A helical protein surface that mixes charged side chains with small hydrophobic patches poses a chemical problem: a binder must cover the nonpolar parts without burying a charge that has no partner. The target here, a winged helix DNA-binding domain-containing protein from Bacillaceae, offers such a surface, and the binder is a nanobody. All structures and outcomes are computed, so the effects on binding, however reasonable they look, remain unmeasured predictions.

Target sequence: MTDKPLNKLNDLIHGKARLGIMSLLMTYGEGDFSFLKDQLGLSDGNLGAHIRKLEEAGYLDVTKLFQNRKPRTLCRLTNEGKDAYADYLATLEEMLYGKERDNHGDKN

Starting nanobody: QVQLVESGGGLVQAGGSLRLSCAASGFTFDILIMAWYRQAPGKEREWVAAIYSASGRTKYADSVKGRFTISRDNAKNTVYLQMNSLKPEDTAVYYCYVIGLASYWGQGTQVTVSA

Numbering runs sequentially along each chain and follows no antibody scheme. The nanobody begins with CDR1 against the target's Met26 and Ala86, CDR2 along the helix from Asn79 to Asp87, and CDR3 near Ala90 and Glu93. Each candidate is compared with its parent, the best design so far. Substituted residues always belong to the binder, and the residues they touch to the target.

The first candidate has glycine in place of Ile33 in CDR1, with leucine in place of Tyr52 and asparagine in place of Arg57 in CDR2. Ile33 touches the target's Ala86, Tyr52 lies against Asp83, Ala86 and Asp87 and hydrogen-bonds to Asp87, and Arg57 forms a salt bridge with Asp83. The candidate is predicted to bind much worse, and no reliable binding geometry emerges. Removing nonpolar bulk along with partners for the aspartates may be responsible, though the effects cannot be separated.

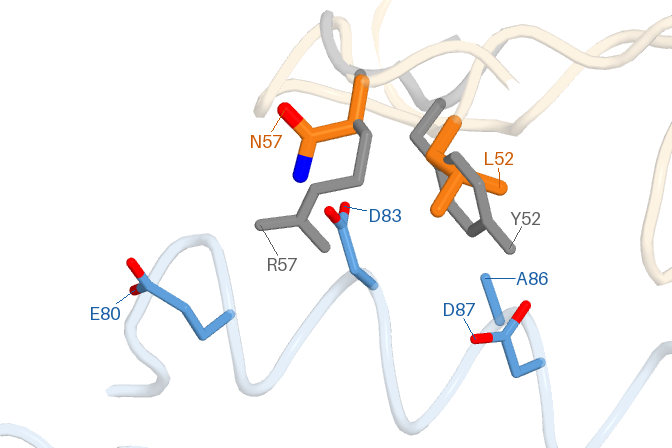
Leucine at 52 and asparagine at 57, overlaid on the parent's pose near Asp83 and Asp87, with old side chains gray, new ones orange and target residues blue. Throughout, dashed lines are the polar contacts of just the one model drawn; the discussion ignores those that don't recur across predictions.

Another candidate carries phenylalanine in place of Tyr52, serine in place of Ala54 and glutamine in place of Arg57. Tyr52 and Arg57 serve the target's aspartates, while Ala54 rests against Asn79 and Lys82. It comes out far behind in the prediction and cannot be placed with confidence. Phenylalanine lacks the hydroxyl and glutamine the charge, so these milder changes probably still leave the acidic patch short of partners.

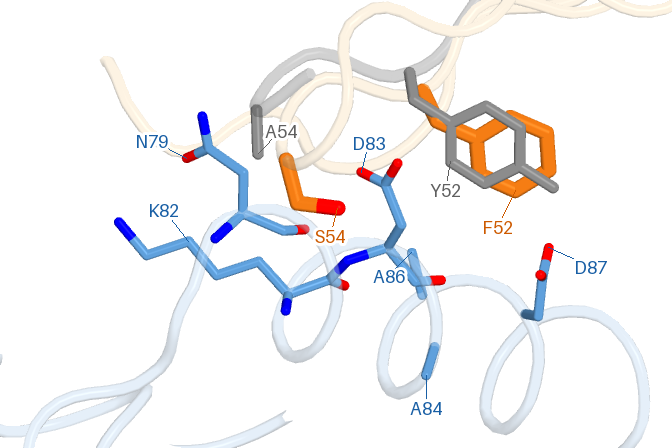
Phenylalanine at 52 and serine at 54, overlaid on the parent's pose near target Asn79, Lys82, Asp83 and Asp87.

In CDR1, glycine in place of Phe29 is combined with tryptophan in place of Leu32 and leucine in place of Ile33. Phe29 has no lasting target contact, Leu32 touches Met26 and Ala86, and Ile33 touches Ala86. The set is predicted to strengthen binding and becomes the parent. Trp32 reaches Met26, Tyr85 and Leu89, Leu33 stays on Ala86, and Gly29 makes no steady contact. As the pose shifts, the binder's Lys59 pairs with Asp87 and its Tyr97 leans on Glu93, while Tyr52 leaves Ala86. The indole plausibly covers more hydrophobic surface, but its contribution is not isolated.

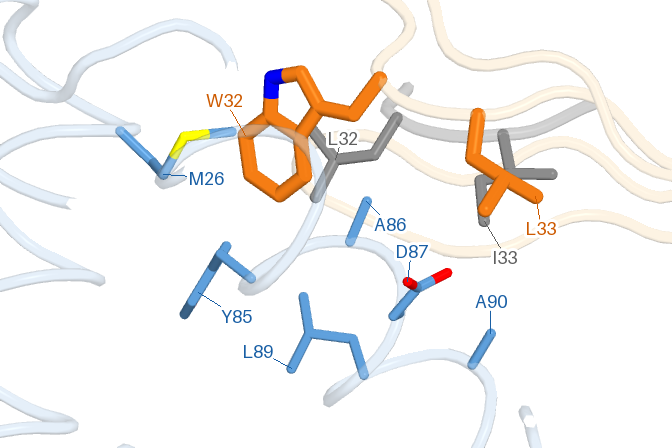
Tryptophan at 32 and leucine at 33 with target Met26, Tyr85, Ala86 and Leu89.

The next candidate has only aspartate in place of Tyr97, a CDR3 residue that lies against the target's Ala90 and Glu93 and hydrogen-bonds to the latter. This is expected to hurt severely, and the complex has no dependable pose. The likely cause is the loss of the ring together with the arrival of a negative charge near a glutamate.

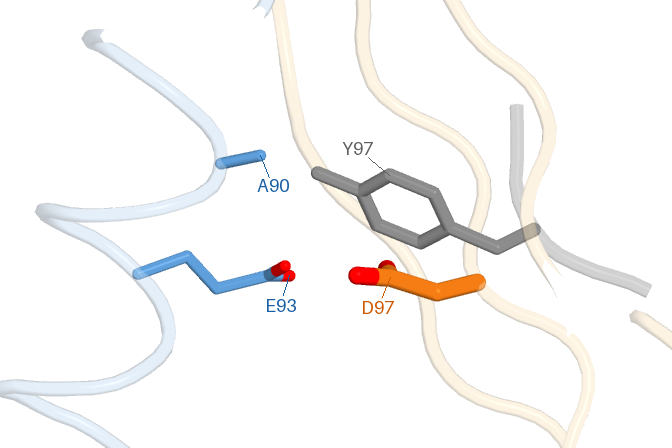
Aspartate at 97 with target Ala90 and Glu93.

In CDR2, valine in place of Tyr52 accompanies phenylalanine in place of Ser55 and tyrosine in place of Arg57. In this parent, Tyr52 hydrogen-bonds to the target's Asp87, Ser55 does so to Asp83, and Arg57 pairs with Glu80. The prediction puts the candidate far behind, with its placement uncertain. Each of those carboxylates loses its original polar partner, which could explain the result.

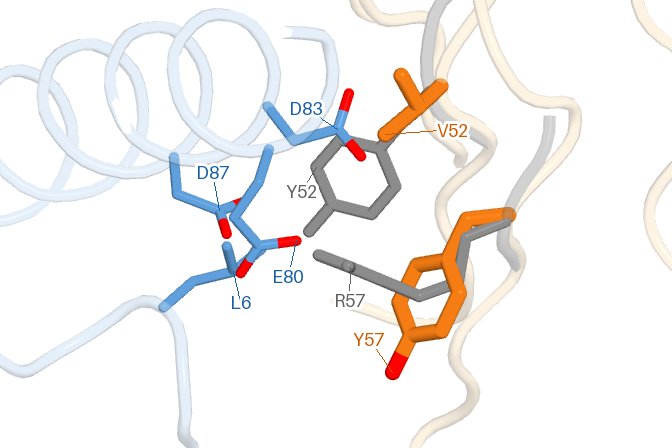
Tyrosine at 57 and valine at 52, overlaid on the parent's pose near target Glu80, Asp83 and Asp87.

A further candidate has phenylalanine in place of Tyr52, asparagine in place of Ser55 and threonine in place of Tyr97. The old side chains hydrogen-bond to the target's Asp87, Asp83 and Glu93, respectively. Binding is predicted to weaken sharply, and no trustworthy pose results. Asparagine and threonine can donate hydrogen bonds, but perhaps not from the positions the original hydroxyls occupy.

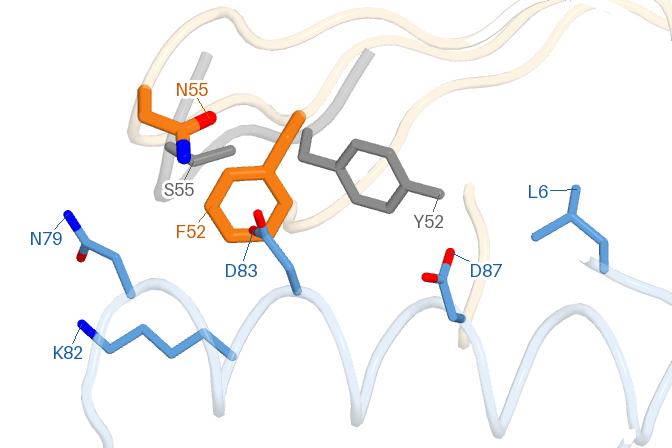
Phenylalanine at 52 and asparagine at 55, overlaid on the parent's pose near target Asn79, Asp83 and Asp87.

In CDR3, methionine in place of Ile99 is paired with serine in place of Leu101. Ile99 touches the target's Leu89, and Leu101 touches Thr27. The pair comes out ahead in the prediction and is carried forward. Met99 spans Ala86, Leu89 and Ala90, whereas Ser101 has no persistent contact. The pose moves, letting the binder's Tyr52 hydrogen-bond to the backbone of the target's Met1. A long, unbranched side chain may fit this shallow patch more closely, although the serine could also contribute.

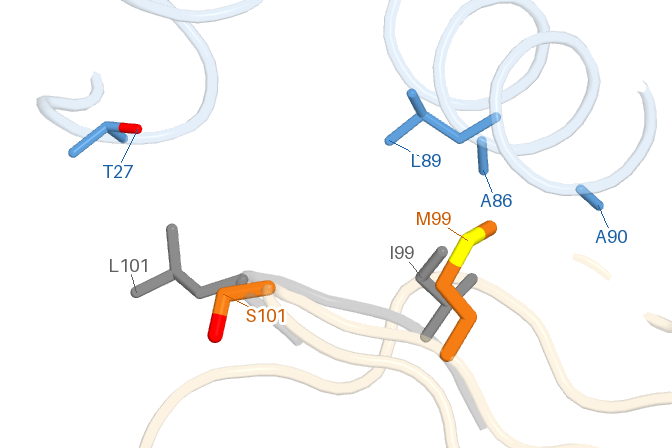
Methionine at 99 and serine at 101 with target Thr27, Ala86, Leu89 and Ala90.

Proline in place of Ala54 comes next, together with arginine in place of Tyr104 in CDR3. Ala54 touches the target's Asn79 and Lys82 and hydrogen-bonds to Asn79 through its backbone, while Tyr104 has no stable contact. The substitutions are expected to hurt considerably. Pro54 only grazes those residues, Arg104 finds no partner, and in the shifted pose the binder's Trp47 and Tyr52 lose Met1. Proline has no amide hydrogen and restricts the backbone, so it may disturb the fit of CDR2.

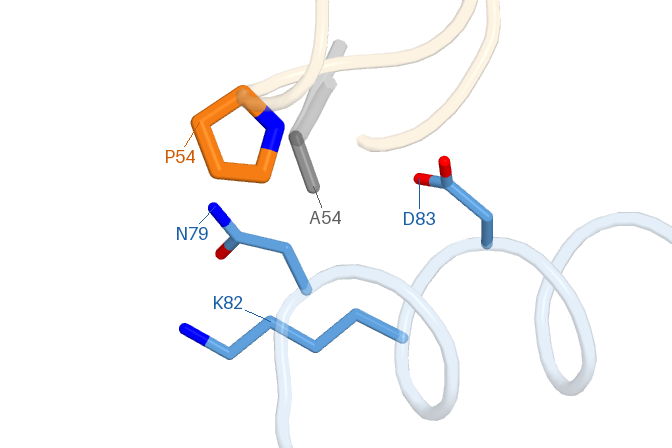
Proline at 54 with target Asn79, Lys82 and Asp83.

The following candidate has threonine in place of Ser55, whose hydroxyl bonds to the target's Asp83. It is predicted to bind better and becomes the parent. Thr55 keeps that bond, adds a backbone hydrogen bond to Asp83, and nestles against Asn79 and Asp83. The binder's Ala54 also gains a backbone bond to Asp83 and Arg57 pairs with Glu80, though Tyr52 releases Met1. The added methyl group probably improves packing and steadies the loop while preserving the hydroxyl.

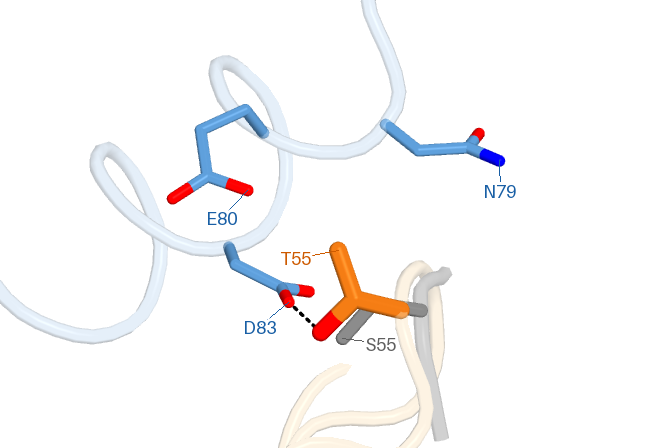
Threonine at 55 with target Asn79, Glu80 and Asp83.

One CDR3 candidate has valine in place of Met99, arginine in place of Ala102 and leucine in place of Ser103. Met99 covers the target's Ala86, Leu89 and Ala90, Ala102 has no regular contact, and Ser103 hydrogen-bonds to Glu93. It is predicted to bind far worse. Val99 reaches only Leu89, Leu103 touches Glu93 without bonding, and Arg102 stays unengaged. In the altered pose, the binder's Trp32 gains Leu89 and Trp105 bonds to Glu93, but Arg57 loses Glu80 and Tyr97 no longer rests on Glu93. Reduced nonpolar coverage and the missing hydroxyl may both matter.

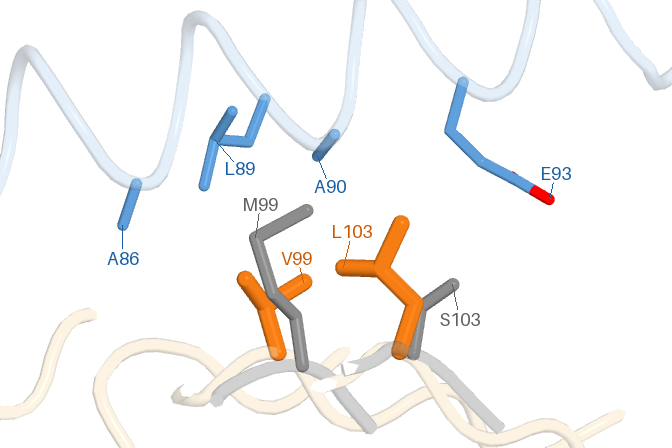
Valine at 99 and leucine at 103 with target Ala86, Leu89, Ala90 and Glu93.

Leucine in place of Trp32 is then combined with leucine in place of Met99. Trp32 lies against the target's Met26 and Tyr85, and Met99 against Ala86, Leu89 and Ala90. The combination comes out behind in the prediction. Leu32 trades Tyr85 for Ala86, and Leu99 misses Ala90. The pose shifts, with the binder's Trp105 bonding to Glu93 and Trp47 leaving Met1. Hydrophobicity alone seems insufficient here, since reach and shape also appear to count.

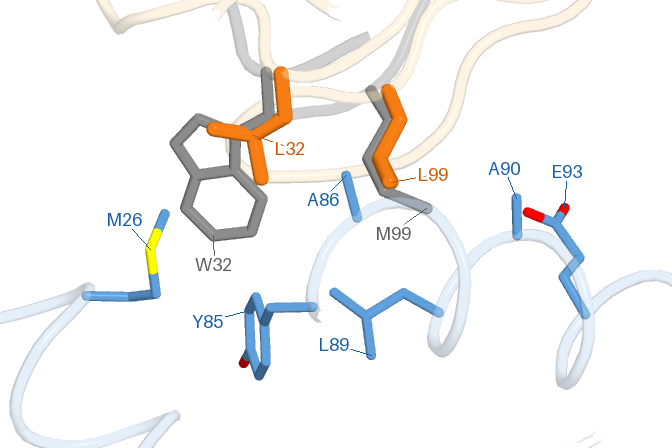
Leucines at 99 and 32 with target Met26, Tyr85, Ala86, Leu89 and Ala90.

Another candidate carries asparagine in place of Thr55, histidine in place of Ala102 and lysine in place of Tyr104. Thr55 touches the target's Asn79 and hydrogen-bonds to Asp83, while the other two make no consistent contact. Predicted binding weakens greatly, and the pose is unresolved. Asparagine may fit Asp83 poorly, but the CDR3 substitutions could also act through loop shape.

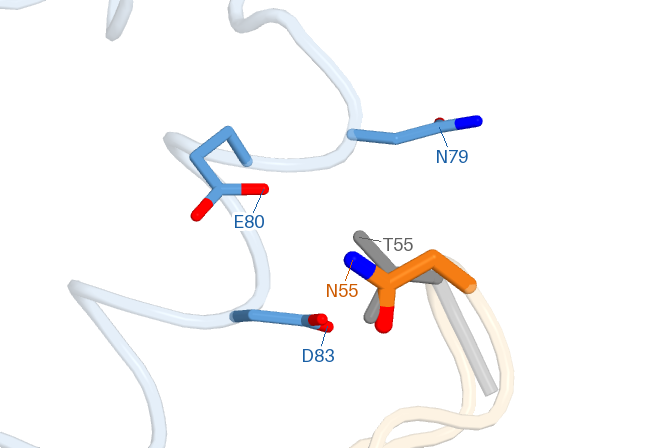
Asparagine at 55, overlaid on the parent's pose near target Asn79, Glu80 and Asp83.

Methionine in place of Thr55 is tested alone, replacing the side chain that touches the target's Asn79 and bonds to Asp83. It is expected to hurt. Met55 lies against Asn79, Glu80 and Asp83 and keeps the backbone bond, but loses the side-chain one. The binder's Trp32 gains Leu89, while the polar links from Ala54 to Asn79, Arg57 to Glu80 and Ser103 to Glu93 disappear. Extra nonpolar contact apparently cannot replace a hydroxyl in these acidic surroundings.

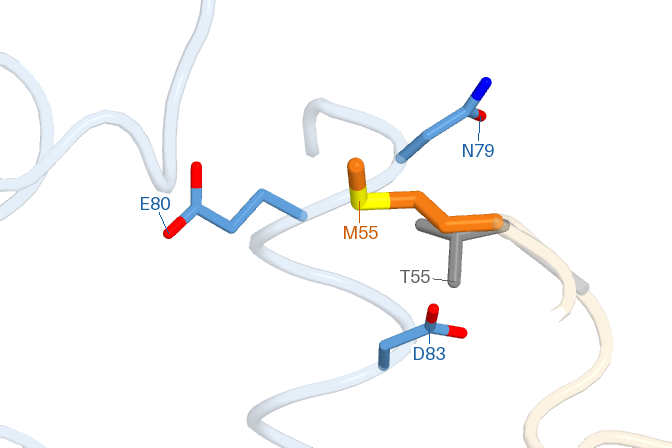
Methionine at 55 with target Asn79, Glu80 and Asp83.

A single CDR1 substitution puts alanine in place of Leu33, which sits against the target's Ala86. The candidate is predicted to bind worse. Ala33 scarcely reaches Ala86, suggesting that the binder must supply the bulk opposite so small a target residue.

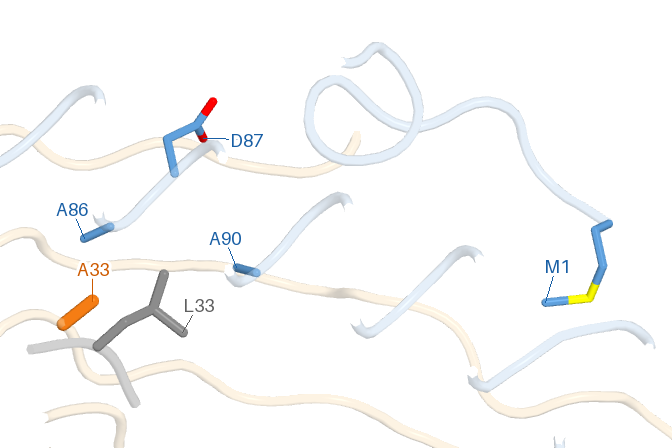
Alanine at 33 with target Ala86, Asp87 and Ala90.

Lysine in place of Tyr52 is paired with lysine in place of Tyr104. Tyr52 lies along the target's Asp83 and Asp87 and bonds to Asp87, whereas Tyr104 has no steady partner. This pair comes out far behind in the prediction, without a credible pose. Although a positive charge looks suited to the aspartates, flexible lysine may be unable to reproduce a ring that holds its donor in position. The share of position 104 is unknown.

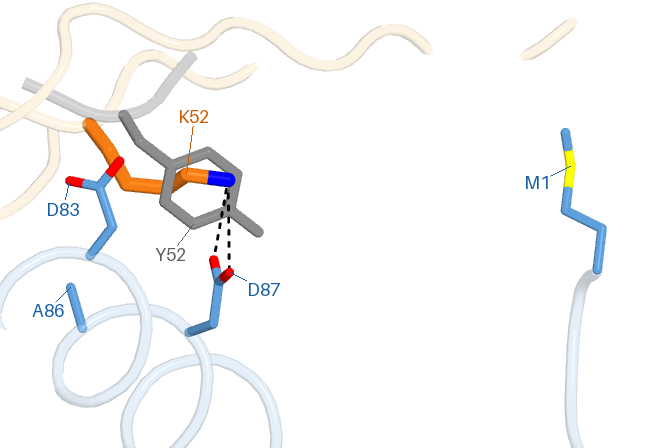
Lysine at 52 with target Asp83, Ala86 and Asp87.

In CDR3, phenylalanine in place of Tyr97 joins arginine in place of Ser103 and glutamine in place of Tyr104. Tyr97 and Ser103 both hydrogen-bond to the target's Glu93, and Tyr104 is unengaged. The set is predicted to weaken binding. Phe97 rests against Ala90 and Glu93, Arg103 forms a salt bridge with Glu93, and Gln104 remains free. The binder's Trp32 gains Leu89 and Trp105 bonds to Glu93, but Met99 loses both alanines and Arg57 loses Glu80. The new charge pair apparently does not offset these losses and that of the hydroxyls.

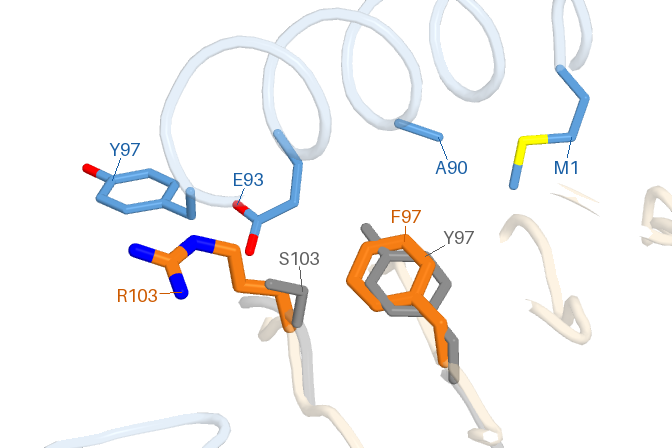
Phenylalanine at 97 and arginine at 103 with target Ala90 and Glu93.

A candidate spanning all three loops has valine in place of Leu33, tryptophan in place of Thr55 and valine in place of Tyr97. The old residues meet the target at Ala86, at Asn79 and Asp83, and at Glu93, respectively. It is expected to hurt badly, and no convincing pose is found. Crowding at 55, lost hydroxyls and shorter side chains at 33 and 97 are all possible causes.

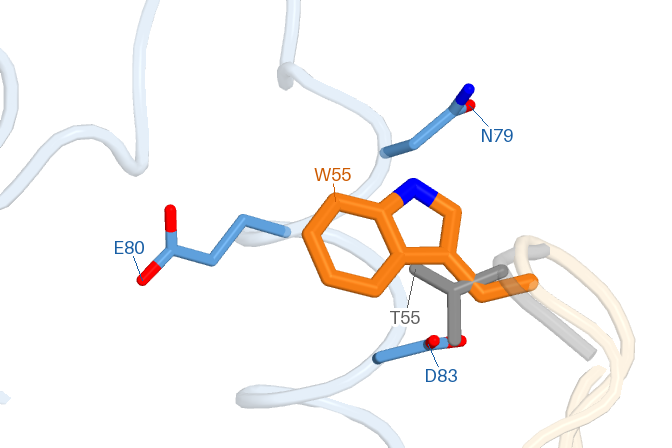
Tryptophan at 55 with target Asn79, Glu80 and Asp83.

The best design overall is the Thr55 candidate, which also retains Gly29, Trp32, Leu33, Met99 and Ser101. It is predicted to bind far better than the starting nanobody, with moderate confidence in the modelled interface.

Final nanobody: QVQLVESGGGLVQAGGSLRLSCAASGFTGDIWLMAWYRQAPGKEREWVAAIYSATGRTKYADSVKGRFTISRDNAKNTVYLQMNSLKPEDTAVYYCYVMGSASYWGQGTQVTVSA

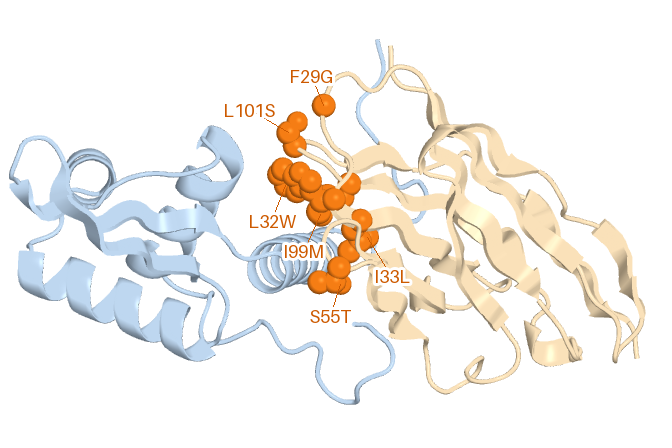
The final complex, with the target pale blue, the binder pale orange and side chains that differ from the start as orange spheres.

For this target, the predictions favor nonpolar coverage of the hydrophobic patch, flanked by well-placed partners for the carboxylates. The binder's Trp32 covers the target's Met26 and Tyr85, Leu33 supplies bulk against Ala86, and Met99 stretches across Ala86, Leu89 and Ala90. On one flank, CDR2 is best served by alanine at 54, threonine at 55 for Asp83, tyrosine at 52 for Asp87 and arginine at 57 for Glu80. On the other, Tyr97 and Ser103 offer hydroxyls to Glu93. The framework adds contacts from Trp47 to the target's Met1 and Thr2 and a salt bridge from Glu44 to Lys99, though neither position is varied.

The clearest things to avoid, each predicted to hurt on its own, are aspartate at binder position 97, methionine at 55 and alanine at 33. The predictions also disfavor replacing Tyr52 or Arg57, putting proline at 54, and shortening the side chains at 32 and 99, although that evidence comes only from combined substitutions.